# Tuning an antibody against a bacterial transcriptional regulator

Our target is a transcriptional regulator from Bacteria candidate phyla, possibly just one domain of it.

The target sequence, whose residues take no prefix: MSEFNEFIDLTYSIKDRALLEDFLIGITTPKERLELVQRIKIMKRLIAGDPQQQIASDLGVGIATITRGSKELSQGRFKVLKELA

The starting antibody Fv, with heavy (H:) and light (L:) chains each numbered sequentially: VH: DVQLQESGPSLVKPSQTLSLTCSVTGDSVTKGFWSWIRKFPGNRLEYMGFVHSNGYTGYNPSLKSRISITRDTSKNQYYLDLNSVTTEDTATYYCANGKPEYWGQGTLVTVSA VL: DIVLTQSPATLSVTPGNSVSLSCRASQSISDFLHWYQQKSHESPRLLIKYASLSISGIPSRFSGSGSGTDFTLSINSVETEDFGMYFCQQNSRGPWTFGGGTKLEIK

Here is the predicted structure of the unmutated complex.
């Protein structure tokens, strides 16, 4: 709990785009960065109303990953991705 | 197969509220996104907003003080209310599902004194 | 707002020839771009989703490509029923926006 809060506080304190990119690249692997990008794509498709099975098929991911994203969305997460409102 | 059908007045006076109904068959308004889009004279399309099955709404900021999108799950319908219309709101109004993917046939609404 | 600029505004073509329609986004939208066809007195019809993914029931002569800011709709061997308006639309960021359209007409 507190260790994750420390990550959040550090990340939030970085206001320079180049420094933030350097930090995030430094603490992630190339595979982890691809997975993060993929999760954002999943969430944007869920927000767009795509059926879960279609998202899984189109992106080549397991349905469990999609179902988890849908649950987080229903709990009010990802307000930043709902840019239309 | 999903089908959407707009209904409502074809003529509205300035300063009044434009109210339209979308009747949906072949799918449930309790799932997914249900949108309103309009096409102005001159072929310009504007995404107006949506209501999502989980109760969230999203409105185009240019309309957010005037627009309301609601639904009635028992009738499998959703609605557009656009307040304080002017002649600039004259357009063909479409209801649509998804990104959008399925569209109604559209209804022309003219705003004129 | 993300502006989608479609070019050309009008494209005259003889049936049987192939054409490409351009859509350019003012900032990156990844692959969150969709193509629609609208014929006179009809509703828009989704042709291509997510830049390049096919839609069931759409003829294979329609294809899409691109990512980021530059997108292309290609129509291989245009048929007479293909004439009408073509719009691109983005749903990467709100408000979701449409391009100004390309009119495809017979030469």
């Amino acid at each position: 709990m507190s260790e994750f809060n420390e990550f959040i506080d550090l990340t939030y304190s970085i206001k320079d785009r180049a420094l933030l990119e350097d930090f995030l690249i430094g603490i992630t692997t190339p595979k982890e960065r691809l997975e993060l990008v993929q999760r954002i794509k999943i969430m944007k498709r869920l927000i767009a109303g795509d059926p879960q099975q279609q998202i899984a098929s189109d992106l080549g991911v397991g349905i469990a990953t999609i179902t988890r994203g849908s649950k987080e969305l229903s709990q009010g997460r990802f307000k930043v991705l709902k840019e239309l409102a | 197969d999903v089908q959407l059908q707009e209904s409502g007045p074809s003529l509205v006076k300035p300063s009044q509220t434009l109210s339209l109904t979308c009747s949906v068959t072949g799918d449930s308004v309790t799932k997914g996104f249900w949108s309103w889009i309009r096409k102005f004279p001159g072929n310009r399309l504007e995404y107006m907003g949506f209501v999502h099955s989980n109760g969230y709404t999203g409105y185009n900021p240019s309309l957010k003080s005037r627009i309301s999108i609601t639904r009635d799950t028992s009738k499998n319908q959703y609605y557009l209310d656009l307040n304080s219309v002017t002649t600039e709101d004259t357009a063909t109004y479409y209801c649509a599902n998804g990104k959008p993917e399925y569209w109604g046939q559209g209804t022309l609404v003219t705003v004129s004194a | 707002d993300i502006v989608l600029t479609q070019s050309p505004a009008t494209l005259s073509v003889t049936p049987g020839n192939s054409v490409s329609l351009s859509c350019r986004a003012s900032q990156s939208i990844s692959d969150f771009l969709h193509w629609y066809q609208q014929k006179s007195h009809e509703s828009p019809r989704l042709l291509i989703k997510y830049a390049s993914l096919s839609i069931s029931g759409i003829p294979s002569r329609f294809s899409g490509s691109g990512s980021g800011t530059d997108f292309t709709l290609s129509i291989n061997s245009v048929e007479t029923e293909d004439f009408g308006m073509y719009f691109c639309q983005q749903n990467s960021r709100g408000p979701w926006t449409f391009g100004g359209g390309t009119k495809l007409e017979i030469k």

Every structure and every effect on binding here is a computer prediction, not a measurement.

## Mutant 1

If we make H:F33W, H:Y56T, L:Y50Q and L:W96Y, binding is likely to be far poorer. In the parent sequence, H:F33 rests on I47, A48 and G49, H:Y56 on G76 and K82, and L:W96 on L84. L:Y50 lies against R45 and hydrogen-bonds to D50. Changing all these aromatics leaves no reliable pose, and we cannot single out a cause.

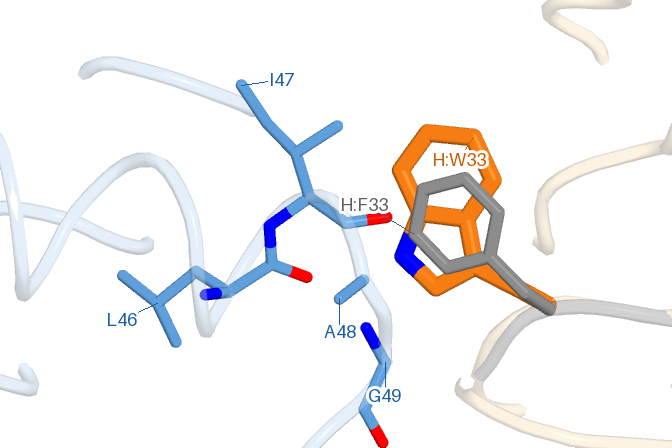
H:F33W is overlaid on the parent pose near I47, A48 and G49, with the old side chain gray, the new one orange and the target blue. Dashes in these pictures mark polar contacts in a single prediction; some don't hold up in repeat predictions, and the text doesn't count them.

## Mutant 2

The prediction for H:H52F places it far below the parent sequence. This CDR-H2 histidine has no steady contact with the target, yet phenylalanine leaves the docking uncertain. The contacts don't explain why.

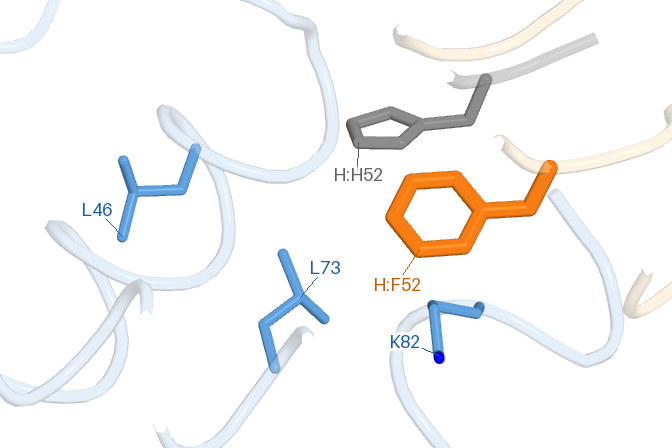
H:H52F is shown with L46, L73 and K82.

## Mutant 3

Together, H:F50I, H:Y56E, L:D31Y and L:G94F are expected to lower affinity sharply. No dependable pose emerges. Tyrosine cannot keep the salt bridge from L:D31 to K41, and the rings of H:F50 on L84 and H:Y56 on K82 are gone. Phenylalanine may also crowd the spot where L:G94 grazes E83 and L84.

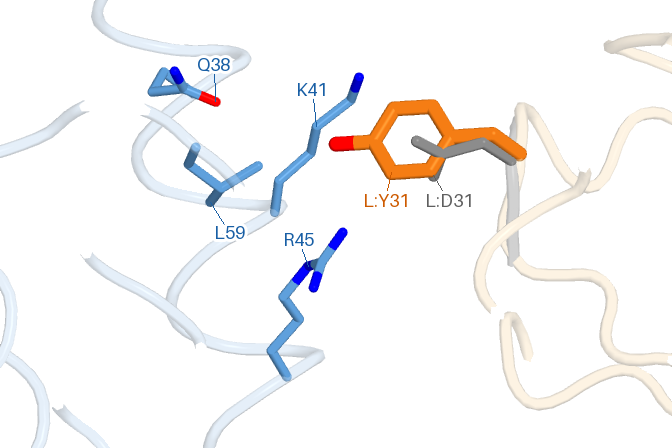
L:D31Y is overlaid on the parent pose near K41 and R45.

## Mutant 4

With L:Y50M and L:L53R, the modelled complex seems much more loosely bound, with no settled pose. Both sit in CDR-L2. Arginine might seem to suit D58, which L:L53 leans on, but methionine cannot reproduce the tyrosine's hydrogen bond to D50 or its flat surface against R45. That may be the cost.

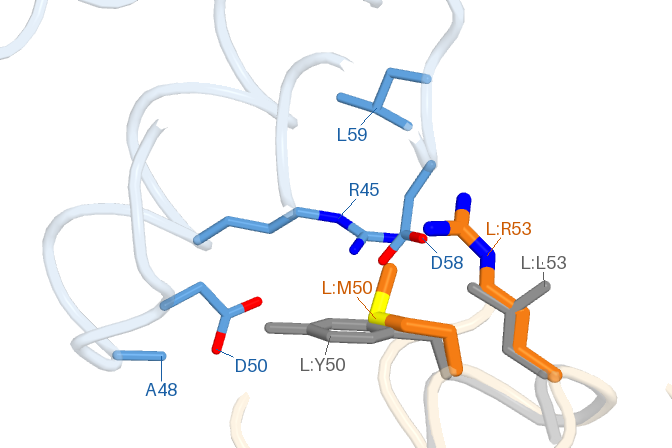
L:Y50M and L:L53R are overlaid on the parent pose near R45, D50 and D58.

## Mutant 5

In models of the complex, the mutant with H:F33R and H:Y56D binds more favorably than the parent sequence. Where phenylalanine only packed, H:R33 stays against A48, hydrogen-bonds to the I47 backbone and forms a salt bridge with E83. H:D56 trades ring packing for a salt bridge with K82, and H:H52 now hydrogen-bonds to the I47 backbone too. Matching charges plausibly helps, and we carry both replacements forward.

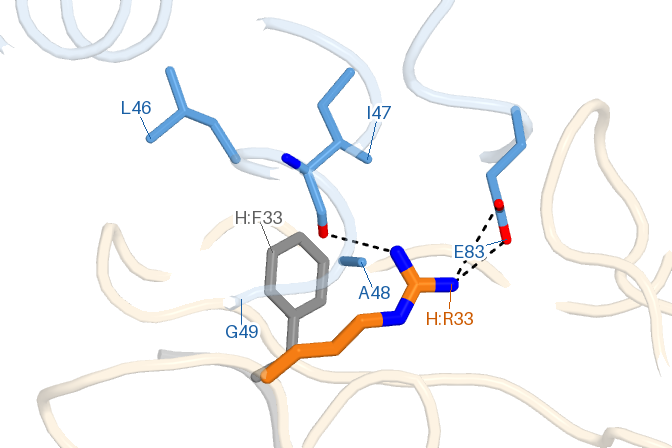
H:F33R is shown with I47, A48 and E83.

## Mutant 6

Under L:S30N and L:D31I, the interface is predicted to become much weaker. L:S30 only brushes K41, whereas its CDR-L1 neighbor L:D31 forms a salt bridge with it. Isoleucine offers that lysine no charge, which probably contributes to the loss of a clear pose.

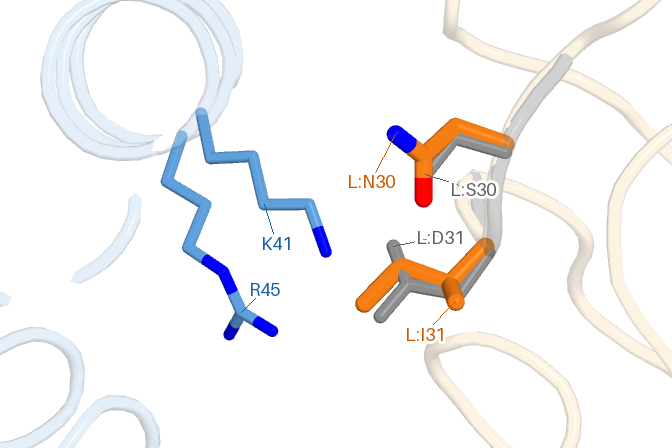
L:S30N and L:D31I are overlaid on the parent pose near K41 and R45.

## Mutant 7

If we introduce L:D31T, L:K49D, L:N91F and L:G94A, binding is likely to be far poorer. The pose is unresolved. We give up the K41 salt bridge again, and framework residue L:K49, which pairs with D58, becomes an acid that could repel it. The CDR-L3 replacements add bulk at marginal contacts with A48 and E83.

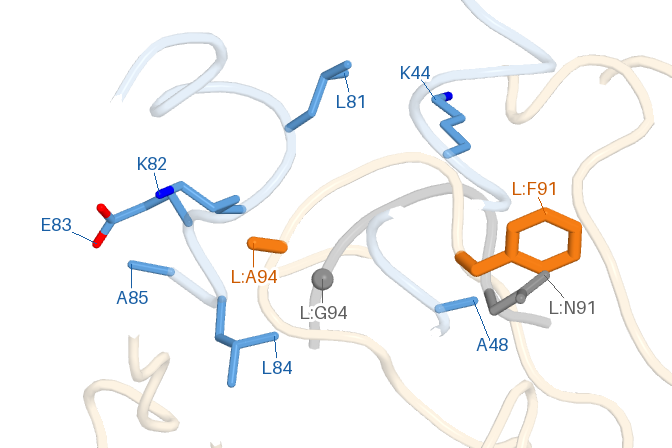
L:G94A and L:N91F are shown with K44, A48, E83 and L84.

## Mutant 8

The prediction for H:S53D with H:K99M puts it about level with the parent sequence. Neither residue at H:53 makes a steady contact. In CDR-H3, methionine gives up the lysine's salt bridge with D50 and merely skims A48 and D50, suggesting that this bridge is dispensable. We keep the parent sequence.

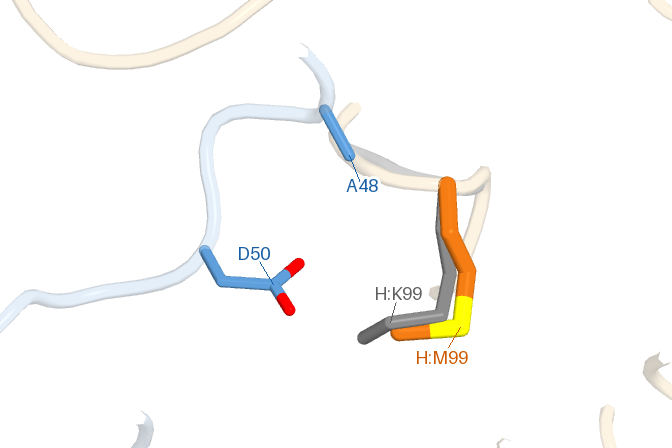
H:K99M is shown with A48 and D50.

## Mutant 9

H:R33D in the binder is expected to lower affinity greatly. Here we have a single replacement, and it leaves no trustworthy pose. Aspartate is short, lacks arginine's donors for the I47 backbone, and shares the charge of E83, so it probably fits this CDR-H1 site badly.

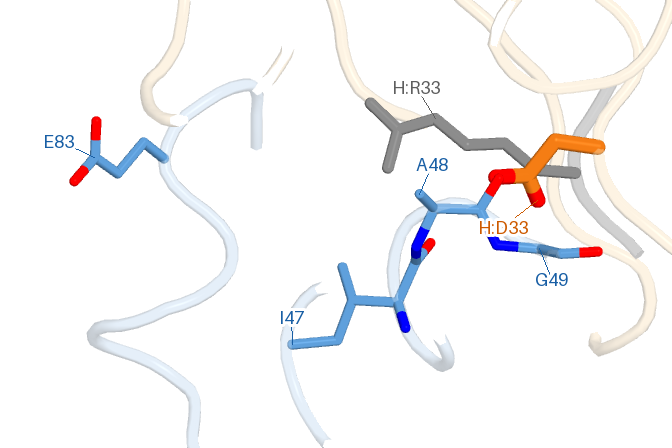
H:R33D is shown with I47, A48 and E83.

## Mutant 10

With H:G58N, H:Y59H, H:G98Y and L:S92Q, the modelled complex seems far looser and finds no convincing pose. H:G58 and H:Y59 lightly touch the target's C-terminal end, and H:G98 grazes A48, where tyrosine may be too large. The longer glutamine could also upset the hydrogen bonds from L:S92 to K44.

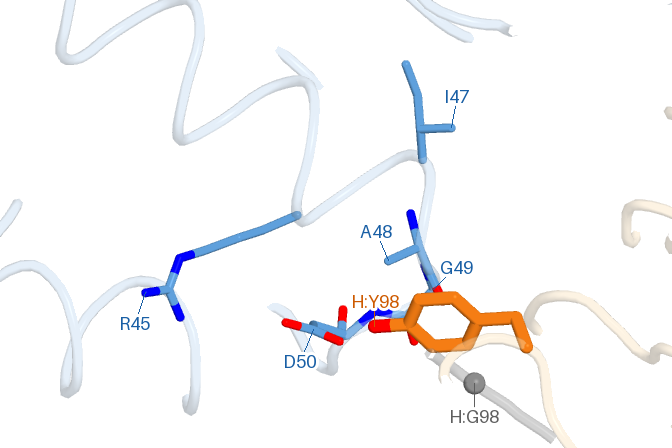
H:G98Y is overlaid on the parent pose near A48, G49 and D50.

## Mutant 11

In the models, the mutant with H:T30S, H:H52L, H:D56Y and L:L53F binds far less favorably than the parent sequence. H:T30 has no steady contact, and L:L53 only brushes R45 and D58. But we remove both the H:H52 hydrogen bonds to the L46 and I47 backbone and the H:D56 bridge to K82. With no firm pose, we cannot apportion the loss.

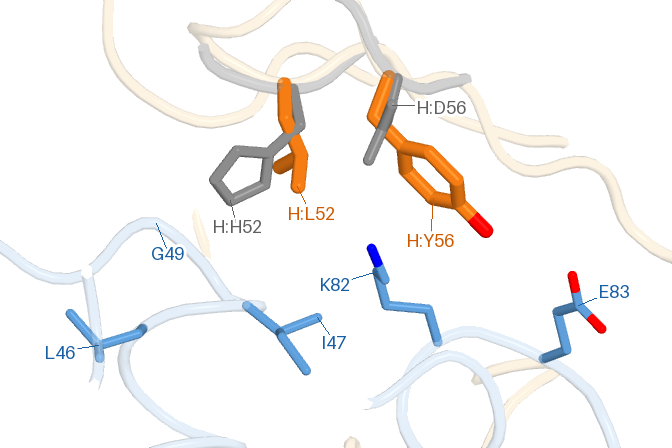
H:H52L and H:D56Y are shown with L46, I47 and K82.

## Mutant 12

Under H:D56L, H:Y59E, H:K99Y and L:S92T, the predicted interface becomes neither appreciably stronger nor weaker. H:L56 and H:E59 lose touch with K82 and A85, while H:Y99 packs against D50 without a salt bridge. L:T92 keeps a side-chain hydrogen bond to K44 but loses the backbone one, and L:R93 settles on L84. New packing may offset the losses; the parent sequence stays.

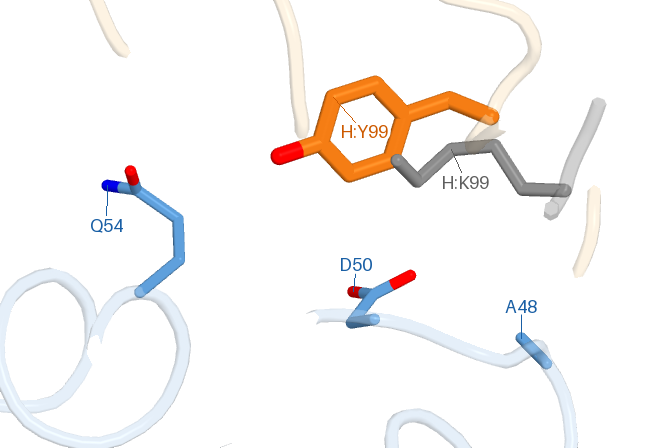
H:K99Y is shown with A48, D50 and Q54.

## Mutant 13

If H:G32E and L:Y50T are made, binding is likely to be much poorer, with no definite pose. Glutamate adds bulk and charge where glycine just reaches G49. Threonine keeps a hydroxyl but is probably too short to cover R45 and reach D50 as tyrosine does.

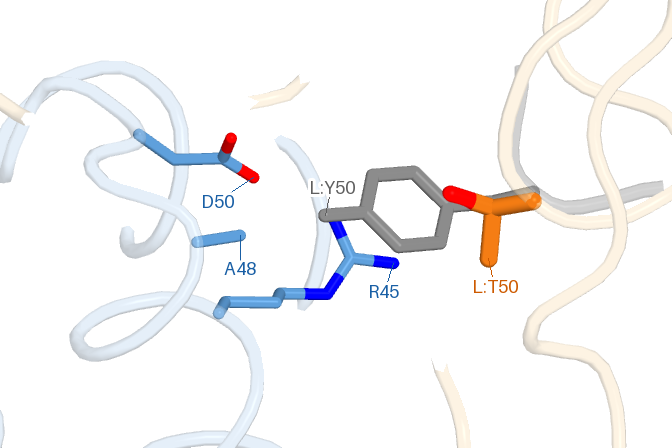
L:Y50T is overlaid on the parent pose near R45, A48 and D50.

## Mutant 14

The prediction for H:H52F on the current parent sequence places it above that parent. Histidine's hydrogen bonds to the L46 and I47 backbone give way to hydrophobic packing on I47 and L73, and we keep the replacement. Remember that it fared very poorly in mutant 2. The backgrounds differ only by H:F33R and H:Y56D, which may position this loop where the ring can pack.

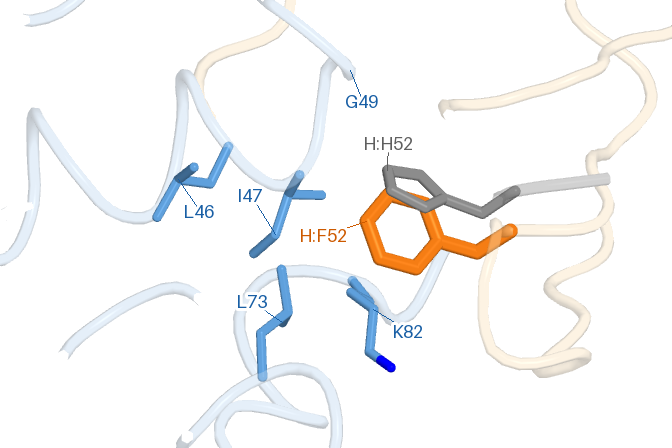
H:H52F is shown with L46, I47 and L73.

## Mutant 15

H:F50D, L:K49N, L:L53Y and L:G94R are together expected to lower affinity steeply. We get no credible pose. Around D58, asparagine drops a salt bridge and tyrosine enlarges a packing leucine. Charges also replace H:F50 and L:G94, which lightly touch the K82–L84 stretch, and may suit the hydrophobic L84 poorly.

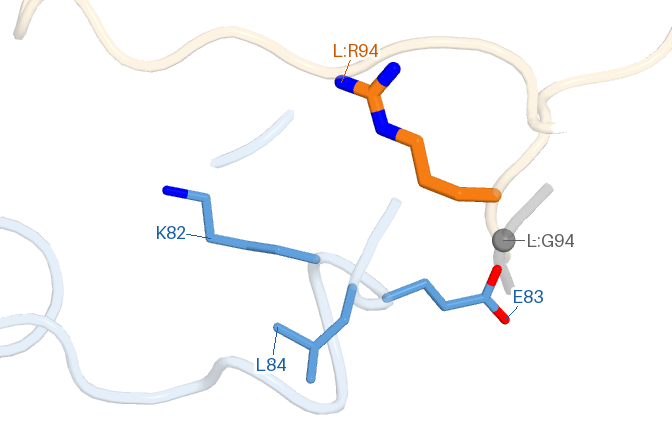
L:G94R is shown with K82, E83 and L84.

## Mutant 16

With H:N54D and H:G98N, the modelled complex seems more tightly bound. H:N54 only skimmed L73, S74 and K82; aspartate forms a salt bridge with K82. Where H:G98 grazed A48, asparagine rests on G49 and hydrogen-bonds to its backbone. The pose also shifts, adding a backbone hydrogen bond between L:G94 and L84 and relieving a close like-charge approach of H:E101 to D50. Any of these may help, and both replacements go forward.

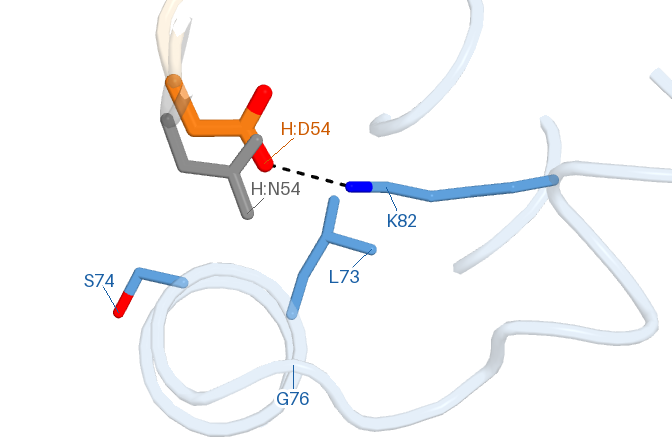
H:N54D is shown with L73, S74 and K82.

## Mutant 17

In the models, the mutant with H:K99T, L:L53I, L:S92N and L:W96Y binds more favorably than the parent sequence. H:T99 gives up the D50 salt bridge, while L:I53 still leans on D58 and L:N92 preserves the hydrogen bonds to K44. L:Y96 rests on L84, where the tryptophan had been on A48. H:Y47 and H:F50 also close in on L84, with H:F50 reaching K82.

That packing may outweigh the losses, which include the hydrogen bonds from H:R33 to I47 and H:N98 to G49, and the L:K49 bridge to D58. We keep the whole set.

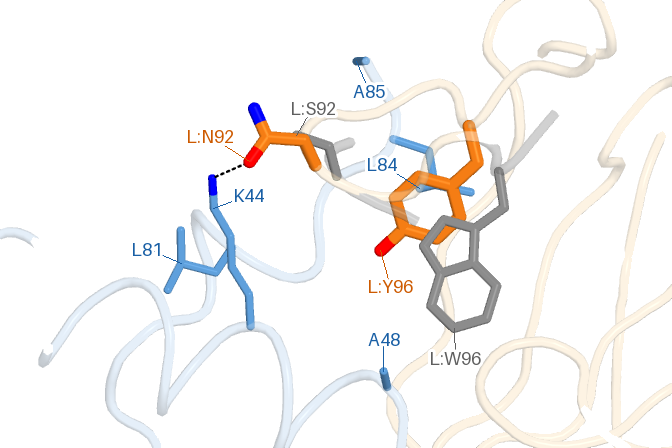
L:S92N and L:W96Y are shown with K44, A48 and L84.

## What the target wants

Mutant 17 is our best design, with a confidently modelled interface and predicted binding far better than the start.

Its sequence: VH: DVQLQESGPSLVKPSQTLSLTCSVTGDSVTKGRWSWIRKFPGNRLEYMGFVFSDGDTGYNPSLKSRISITRDTSKNQYYLDLNSVTTEDTATYYCANNTPEYWGQGTLVTVSA VL: DIVLTQSPATLSVTPGNSVSLSCRASQSISDFLHWYQQKSHESPRLLIKYASISISGIPSRFSGSGSGTDFTLSINSVETEDFGMYFCQQNNRGPYTFGGGTKLEIK

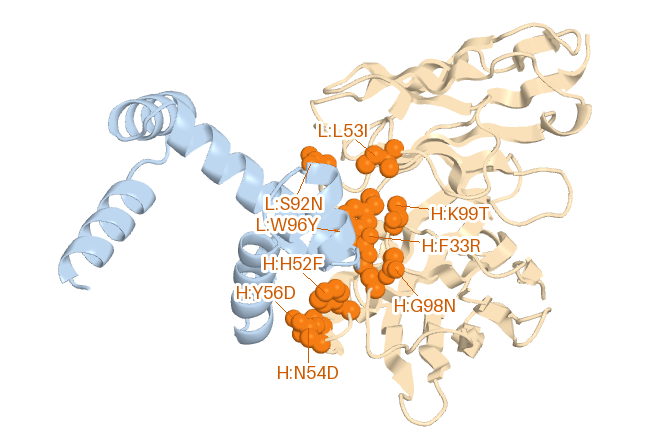
The whole final complex is shown with the target pale blue, the binder pale orange and the side chains that differ from the start as orange spheres.

The predictions favor acids facing the target's lysines: L:D31 at K41, and H:D54 and H:D56 at K82, with H:D56 also reaching K79. They favor aromatics on its hydrophobic patches, with H:Y47, H:F50 and L:Y96 around L84, and H:F52 on L46, I47 and L73, though that ring helps only after H:F33R and H:Y56D.

Along the K41–A48 helix and the following loop, they favor L:F32 lying across the basic side chains, a small polar residue at L:92 for K44, and tyrosine at L:50 for R45 and D50. H:R33 and H:N98 end up simply packing on A48 and G49, and L:I53 on D58. H:99 needs no positive charge.

Above all, the predictions argue against aspartate at H:33. They also discourage replacing L:D31, L:Y50 or L:G94: every mutant that does so fares far worse, although always with other replacements alongside.